# Editing an antibody Fv against OsmE

The target was the DNA-binding transcriptional activator OsmE from Pseudomonadaceae.

Target sequence: MFKRALYPLAAVLLLAGCASNVQNPVDRITYRDEPLVRDVEEGMTQERVLAIGGEPSSAGARTAAPGLCHDYILSRDGKQQPYYVSFDASGRVDGKGFLTCRQLEENQRNQRR

Starting Fv, with heavy (HC) and light (LC) chains each numbered sequentially: VH: QVQLVQSGAEVKKPGASVKVSCKASGYTFTDYSINWVRQAPRQGLEWMGMIFPYNGITRYAQKFKDRVTMTRDTSTSTVYMELSSLRSEDTAVYYCARMPLFSLSADSKDYWGQGTLVTVSS VL: DIVMTQTPLSLSVTPGQPASISCRSSESLLQISDISFLYWYLHKPGQPPQLLIYLASKRYSGVPDRFSGSGSGTDFTLKISRVEAEDVGVYYCMQANKLPITFGGGTKVEIK

Structure prediction before any mutation:
């Protein structure tokens, strides 16, 4: 059985990239002045996040970890970008990023295997 | 322990304004929104609006948006609700409340002030 | 605005008998994960409203297990398995799915 270290690593990374939802790193620059991107910090309550970004487009219970996840849609120059804010079991922010809640849940389930 | 303590009962004439205070204690004031709910005699509960003490942003029910102003003072952990151009129909008990909106946790907590009777009569 | 319709308007219940209160919303209260932002309150004379049930079916801390909530989407029910004298008051459903927050018209529960 041939095992090339570069090929297995590249194949694993490519499969992980295809199997995992990946954020576009440029989005942090593009949307940096959006209030949710700029001002939401780990440990904030749900009410502080609502004060910053308004009502989410959707919200739901997390399944890969306890807590809640909010979906937002950021807008800039006529383009729309999903952005999540996730909360832990205590209702405090434990994550945010340029994914939907569903994509985050998929990544977290994949990571737990 | 969390408390919401409201100002005392008021009697007003039609056309006047009333400002009810709600002092919060026992928690981080800027972490949670405060809602205002009223009940007129023989009527149901009616949501008037909410304020986010973190940045002072408000959301008002359409019925009240032209007459209600909600403000906060973070140095005293106090929220105010002012209702102007009072009518006899505004006679009610007014409550401030920290409600567990949008929370999925068993730790979601519901706290209500004691209520403030506002009577509007000629 | 989401209109919340409660039935019945009032109930007169023999102590120890069950009671059932219905609440219907004018639009779905479902979120993506099948959670409904629907709440049940009890309002007794001279007291602030008390939360009984949150998220349609979850019992609030300290609420006796004779209270249960069910339903999703647009149709919700509060059940009291055995009504006691302390359960007298007006029951309200409330939605927080979107602003403005709206209450049902209330259901008065009395002991006969």
């Amino acid at each position: 059985m041939f095992k090339r270290a570069l090929y297995p690593l590249a194949a694993v990374l490519l499969l992980a990239g295809c199997a995992s939802n990946v954020q576009n790193p440029v989005d942090r620059i593009t949307y940096r002045d959006e209030p949710l991107v700029r001002d939401v910090e780990e440990g904030m309550t749900q009410e502080r996040v609502l004060a910053i970004g308004g009502e989410p487009s959707s919200a739901g219970a997390r399944t890969a970890a306890p807590g809640l996840c909010h979906d937002y849609i950021l807008s800039r120059d006529g383009k729309q970008q999903p952005y999540y804010v996730s909360f832990d079991a205590s209702g405090r922010v434990d994550g945010k990023g340029f994914l939907t809640c569903r994509q985050l849940e998929e990544n977290q389930r994949n990571q737990r295997r | 322990q969390v408390q919401l303590v409201q100002s005392g009962a008021e009697v007003k004439k039609p056309g006047a304004s009333v400002k009810v205070s709600c002092k919060a204690s026992g928690y981080t004031f800027t972490d949670y929104s405060i809602n205002w709910v009223r009940q007129a005699p023989r009527q149901g509960l009616e949501w008037m609006g909410m304020i986010f003490p973190y940045n002072g942003i408000t959301r008002y029910a359409q019925k009240f948006k032209d007459r209600v102003t909600m403000t906060r003072d973070t140095s005293t952990s106090t929220v105010y609700m002012e209702l102007s151009s009072l009518r006899s129909e505004d006679t009610a008990v007014y409550y401030c409340a920290r409600m567990p909106l949008f929370s999925l946790s068993a730790d979601s907590k519901d706290y209500w002030g004691q209520g403030t009777l506002v009577t509007v009569s000629s | 605005d989401i209109v919340m319709t409660q039935t019945p308007l009032s109930l007169s219940v023999t102590p120890g008998q069950p009671a059932s209160i219905s609440c219907r919303s004018s639009e779905s209260l479902l979120q993506i994960s099948d959670i409904s932002f629907l709440y049940w309150y009890l309002h007794k004379p001279g007291q602030p409203p008390q939360l009984l049930i949150y998220l349609a079916s979850k019992r609030y801390s300290g609420v006796p297990d004779r209270f249960s909530g069910s339903g999703s989407g647009t149709d919700f029910t509060l059940k009291i398995s055995r009504v006691e004298a302390e359960d007298v008051g007006v029951y309200y459903c409330m939605q927080a799915n979107k602003l403005p927050i709206t209450f049902g018209g209330g259901t008065k529960v009395e002991i006969k």

Every binding outcome here came from scoring the interface of a predicted structure, and nothing was measured.

## CDR-H1 and CDR-H2 along the target helix

The first mutant carried HC D31T. In CDR-H1, the aspartate formed salt bridges with target R48 and R92, lay against target T45 and hydrogen-bonded to it through its own backbone. The edit was predicted to destabilize the complex severely, so the starting design remained the incumbent, the best so far. The mutant could not be placed reliably on the target. Threonine has no charge, and the likeliest cost was the pairing with the arginines.

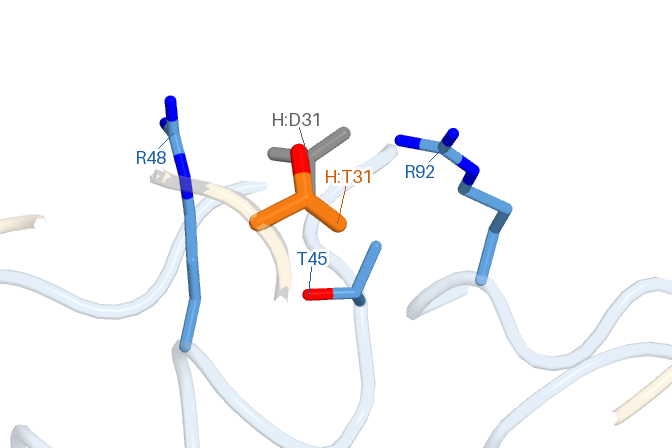
HC D31T laid onto the incumbent's pose, with the old side chain in gray, the new one in orange and target T45, R48 and R92 in blue. In every panel, a dashed line is a polar contact in that particular model; some don't hold up in repeat predictions, and the text doesn't count them.

HC Y54V replaced a CDR-H2 tyrosine that rested on R48 and I52 of the target helix. Predicted binding was greatly reduced, and the modelled arrangement was uncertain. A short, branched valine probably could not cover the surface that the aromatic ring had spanned.

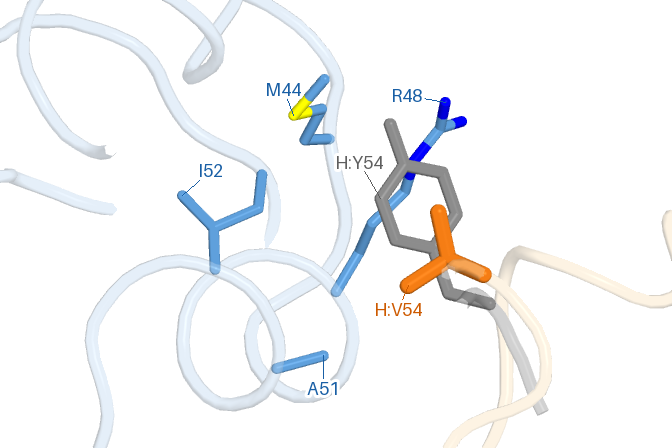
HC Y54V with target M44, R48, A51 and I52.

HC D31I put a hydrophobic side chain in place of the aspartate that engaged target T45, R48 and R92. This mutant was far inferior by the score and gave no dependable structure of the complex. Any packing that isoleucine offered apparently could not replace the salt bridges.

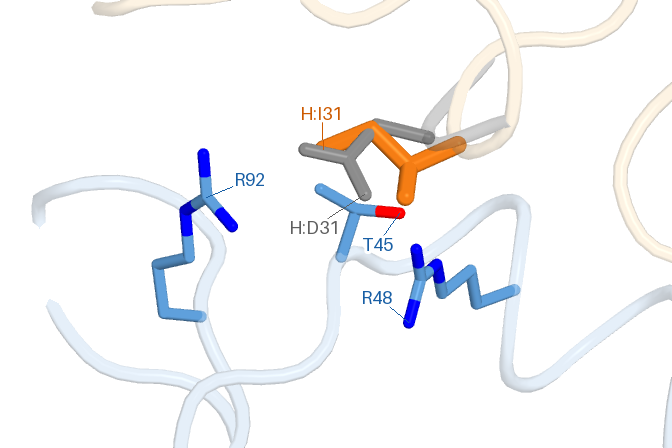
HC D31I laid onto the incumbent's pose, beside target T45, R48 and R92.

Next door, HC T30W changed a threonine that hydrogen-bonded to target R48 through both backbone and side chain. It underperformed the incumbent in silico. The new contacts could not be read with confidence, but the indole may have been too bulky for a position so close to the arginine.

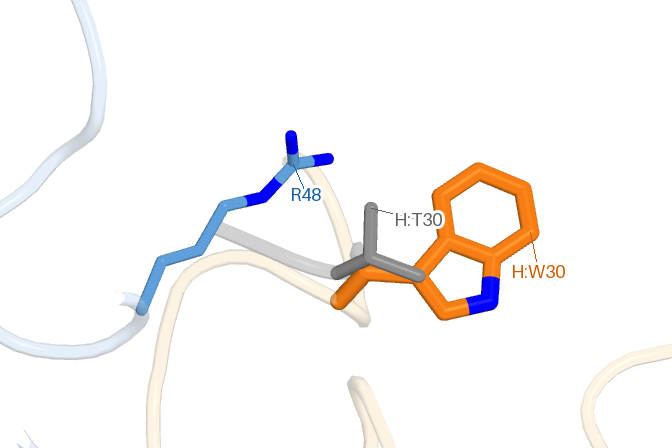
HC T30W with target R48.

HC S33N enlarged a CDR-H1 serine that only grazed target E47. Predicted binding was sharply reduced, and no convincing binding mode emerged. So faint a contact did not explain so large a loss, although the site may have had room only for a small residue.

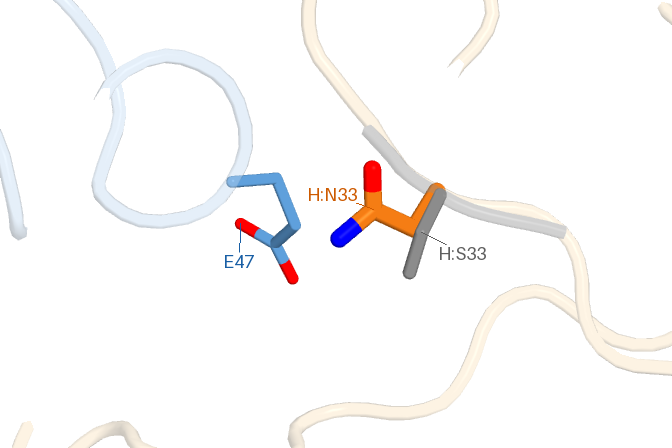
HC S33N laid onto the incumbent's pose, near target E47.

HC Y54E exchanged the ring lying on target R48 and I52 for an acidic side chain. The edit was predicted to destabilize the complex strongly, and it left the Fv's placement in doubt. Glutamate can pair with arginine in principle, but like valine it lacks a broad, flat face. Together, these mutants suggested that the position depended on aromatic packing.

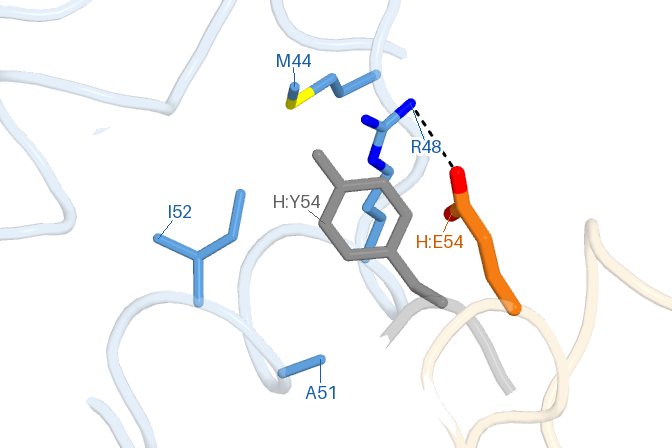
HC Y54E with target M44, R48, A51 and I52.

Further along CDR-H2, HC I57K replaced an isoleucine in marginal contact with target A51. Predicted binding was greatly improved, and the mutant became the incumbent. The lysine hydrogen-bonded to the backbone of A51, near the end of the helix, where exposed carbonyls tend to welcome a positively charged donor. Elsewhere, HC R59 gained a salt bridge with target E55, while LC I32 gained a backbone-to-backbone hydrogen bond with target A59 and packing against target G60. The benefit may therefore have combined a local bond with better seating of both chains.

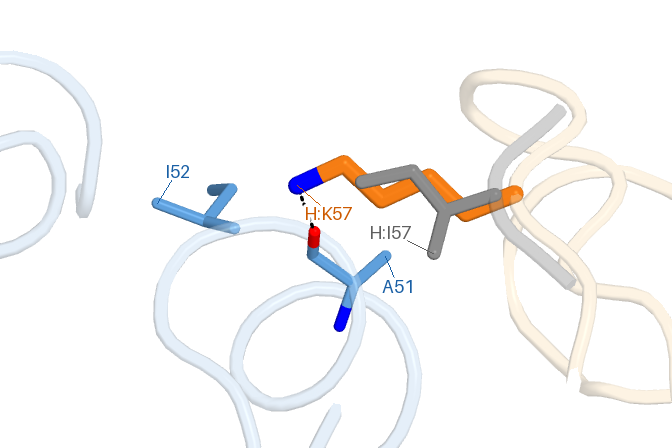
HC I57K with target A51 and I52.

On this new background, HC D31K reversed the charge of the residue that lay on target T45 and paired with target R48 and R92. The mutant underperformed by a wide margin in silico. Its bound structure was unreliable, but repulsion between lysine and the arginines was a plausible addition to the loss of the salt bridges.

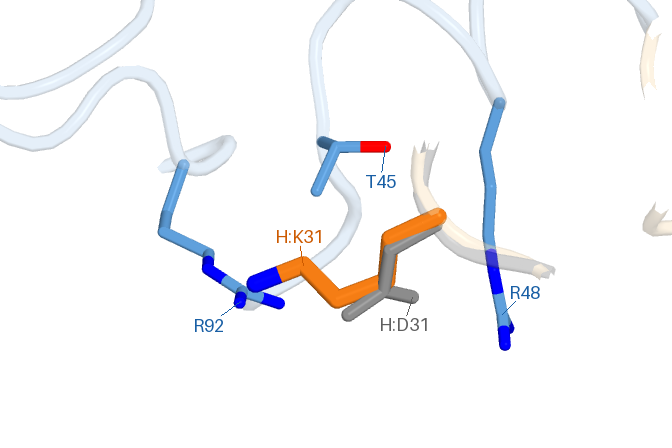
HC D31K laid onto the incumbent's pose, beside target T45, R48 and R92.

HC T30E placed an acid where threonine had hydrogen-bonded to target R48. It was superior by the score and was carried forward, making HC T30E+I57K the incumbent. In this model the glutamate only brushed R48, HC Y54 gained packing against target A51, and LC I32 lost its contact with target G60. These shifts did not clearly explain the gain. Extra negative charge near the arginine may have helped without a salt bridge, an attraction that tryptophan could not offer.

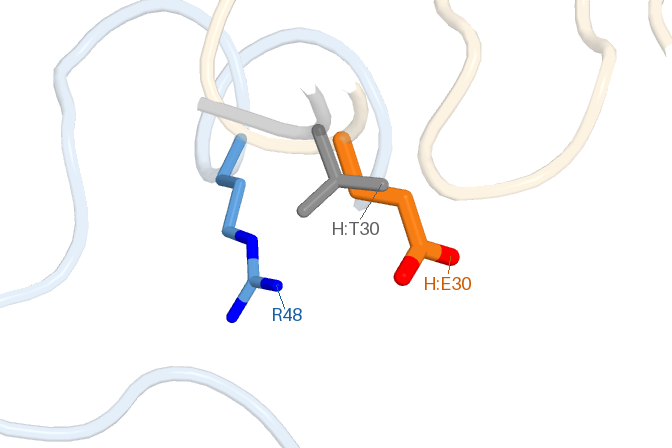
HC T30E with target R48.

HC K57W substituted a large aromatic residue for the lysine bonded to the backbone of target A51. Predicted binding was drastically reduced, with no trustworthy orientation for the Fv, so the lysine stayed. Like isoleucine, tryptophan lacks a flexible chain with a charged tip, which was probably what suited the end of the helix. Its bulk may also have interfered.

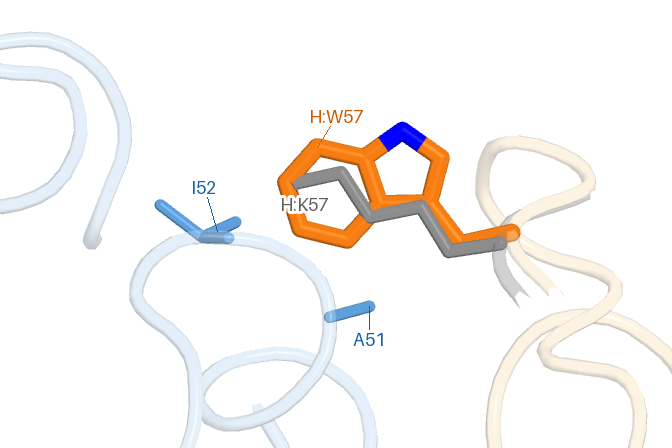
HC K57W with target A51 and I52.

HC D31W introduced the same ring at the aspartate contacting target T45, R48 and R92. By the score it was far inferior, and its contacts could not be assigned. Polar, aliphatic, basic and aromatic replacements had all fared poorly here, which pointed to a need for the compact, negatively charged side chain.

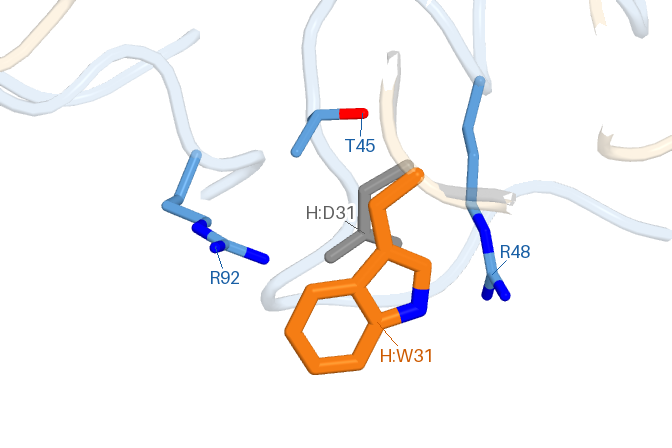
HC D31W laid onto the incumbent's pose, beside target T45, R48 and R92.

## CDR-L1 against the target strands

LC S33Y changed a CDR-L1 serine that, in the incumbent, sat against target A59 and hydrogen-bonded to its backbone. The edit was predicted to stabilize the complex, and it joined HC T30E+I57K in the incumbent. Tyrosine gave up the hydrogen bond but lay across target P56, A59 and H70, while HC Y32 lost its packing against target E47. Proline and histidine rings are good partners for an aromatic side chain, and the broader contact probably outweighed the losses.

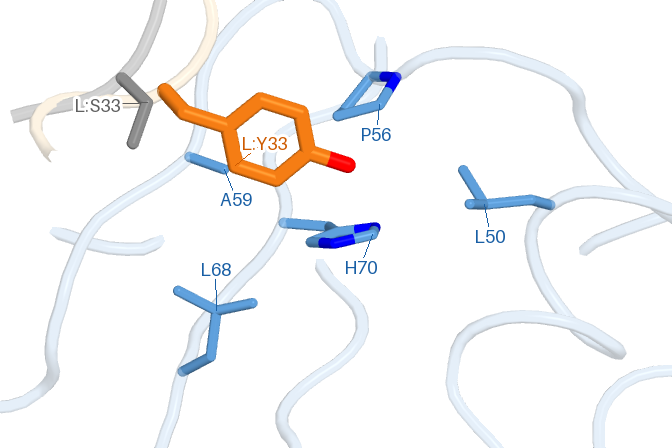
LC S33Y with target L50, P56, A59, L68 and H70.

## CDR-L3 and the target loop at E55

LC N97P altered a CDR-L3 asparagine that had no consistent contact with the target. Predicted binding was essentially unchanged, and the incumbent was kept. Proline likewise found no lasting partner. LC I32 gained packing against target S58 and LC L99 lost it against target E55, shifts that may have offset each other.

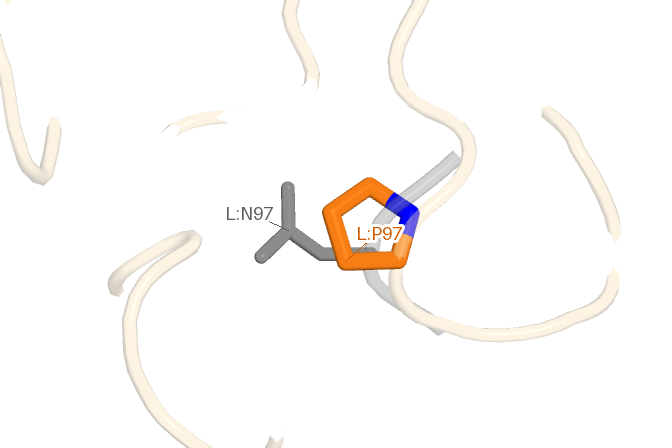
LC N97P, with no target residue close enough to be drawn.

LC K98N removed the charge from a lysine that only skimmed target E55. The mutant performed about as well as the incumbent in silico and was not carried forward. Asparagine made no persistent target contact, and LC I32 again settled against target S58. The lysine had apparently contributed little, despite the opposite charge nearby.

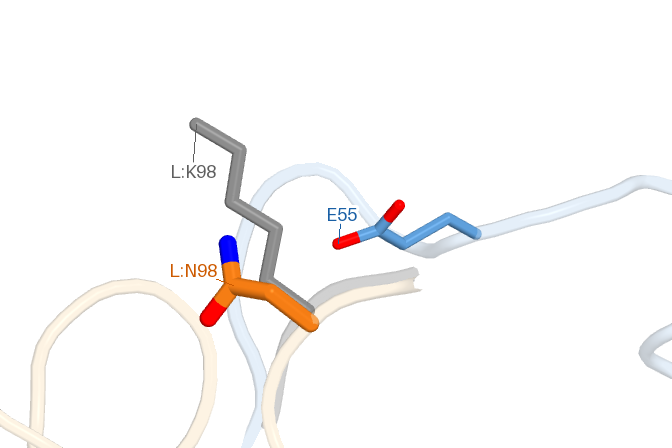
LC K98N with target E55.

## The interface as a whole

The best design combined HC T30E+I57K with LC S33Y, and it far outperformed the starting Fv in silico.

Final sequence: VH: QVQLVQSGAEVKKPGASVKVSCKASGYTFEDYSINWVRQAPRQGLEWMGMIFPYNGKTRYAQKFKDRVTMTRDTSTSTVYMELSSLRSEDTAVYYCARMPLFSLSADSKDYWGQGTLVTVSS VL: DIVMTQTPLSLSVTPGQPASISCRSSESLLQIYDISFLYWYLHKPGQPPQLLIYLASKRYSGVPDRFSGSGSGTDFTLKISRVEAEDVGVYYCMQANKLPITFGGGTKVEIK

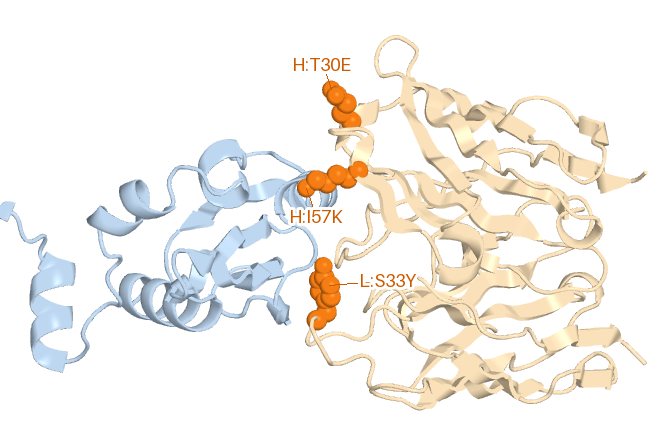
The final complex, with the target in pale blue, the binder in pale orange and the side chains that differ from the start as orange spheres.

Along the target helix, the predictions favored aspartate at HC 31 to pair with target R48 and R92, glutamate beside it at HC 30, and a small serine at HC 33, which hydrogen-bonded to target E47 in the final model. They also favored an aromatic ring at HC 54 over target R48, A51 and I52, and lysine at HC 57 to reach the backbone of A51. HC F52, N55 and F102 added contacts to the helix, though they were never varied.

Beyond the helix, the predictions preferred tyrosine to serine at LC 33, against target P56, A59 and H70. LC I32 and D34 made backbone hydrogen bonds with target A59, and HC R59 and LC L99 engaged target E55. The edits tried at LC 97 and 98 made little difference.

The changes to avoid, by these predictions, were removing or reversing the charge at HC 31, giving up the ring at HC 54, enlarging HC 33 to asparagine, and placing tryptophan at HC 30 or 57.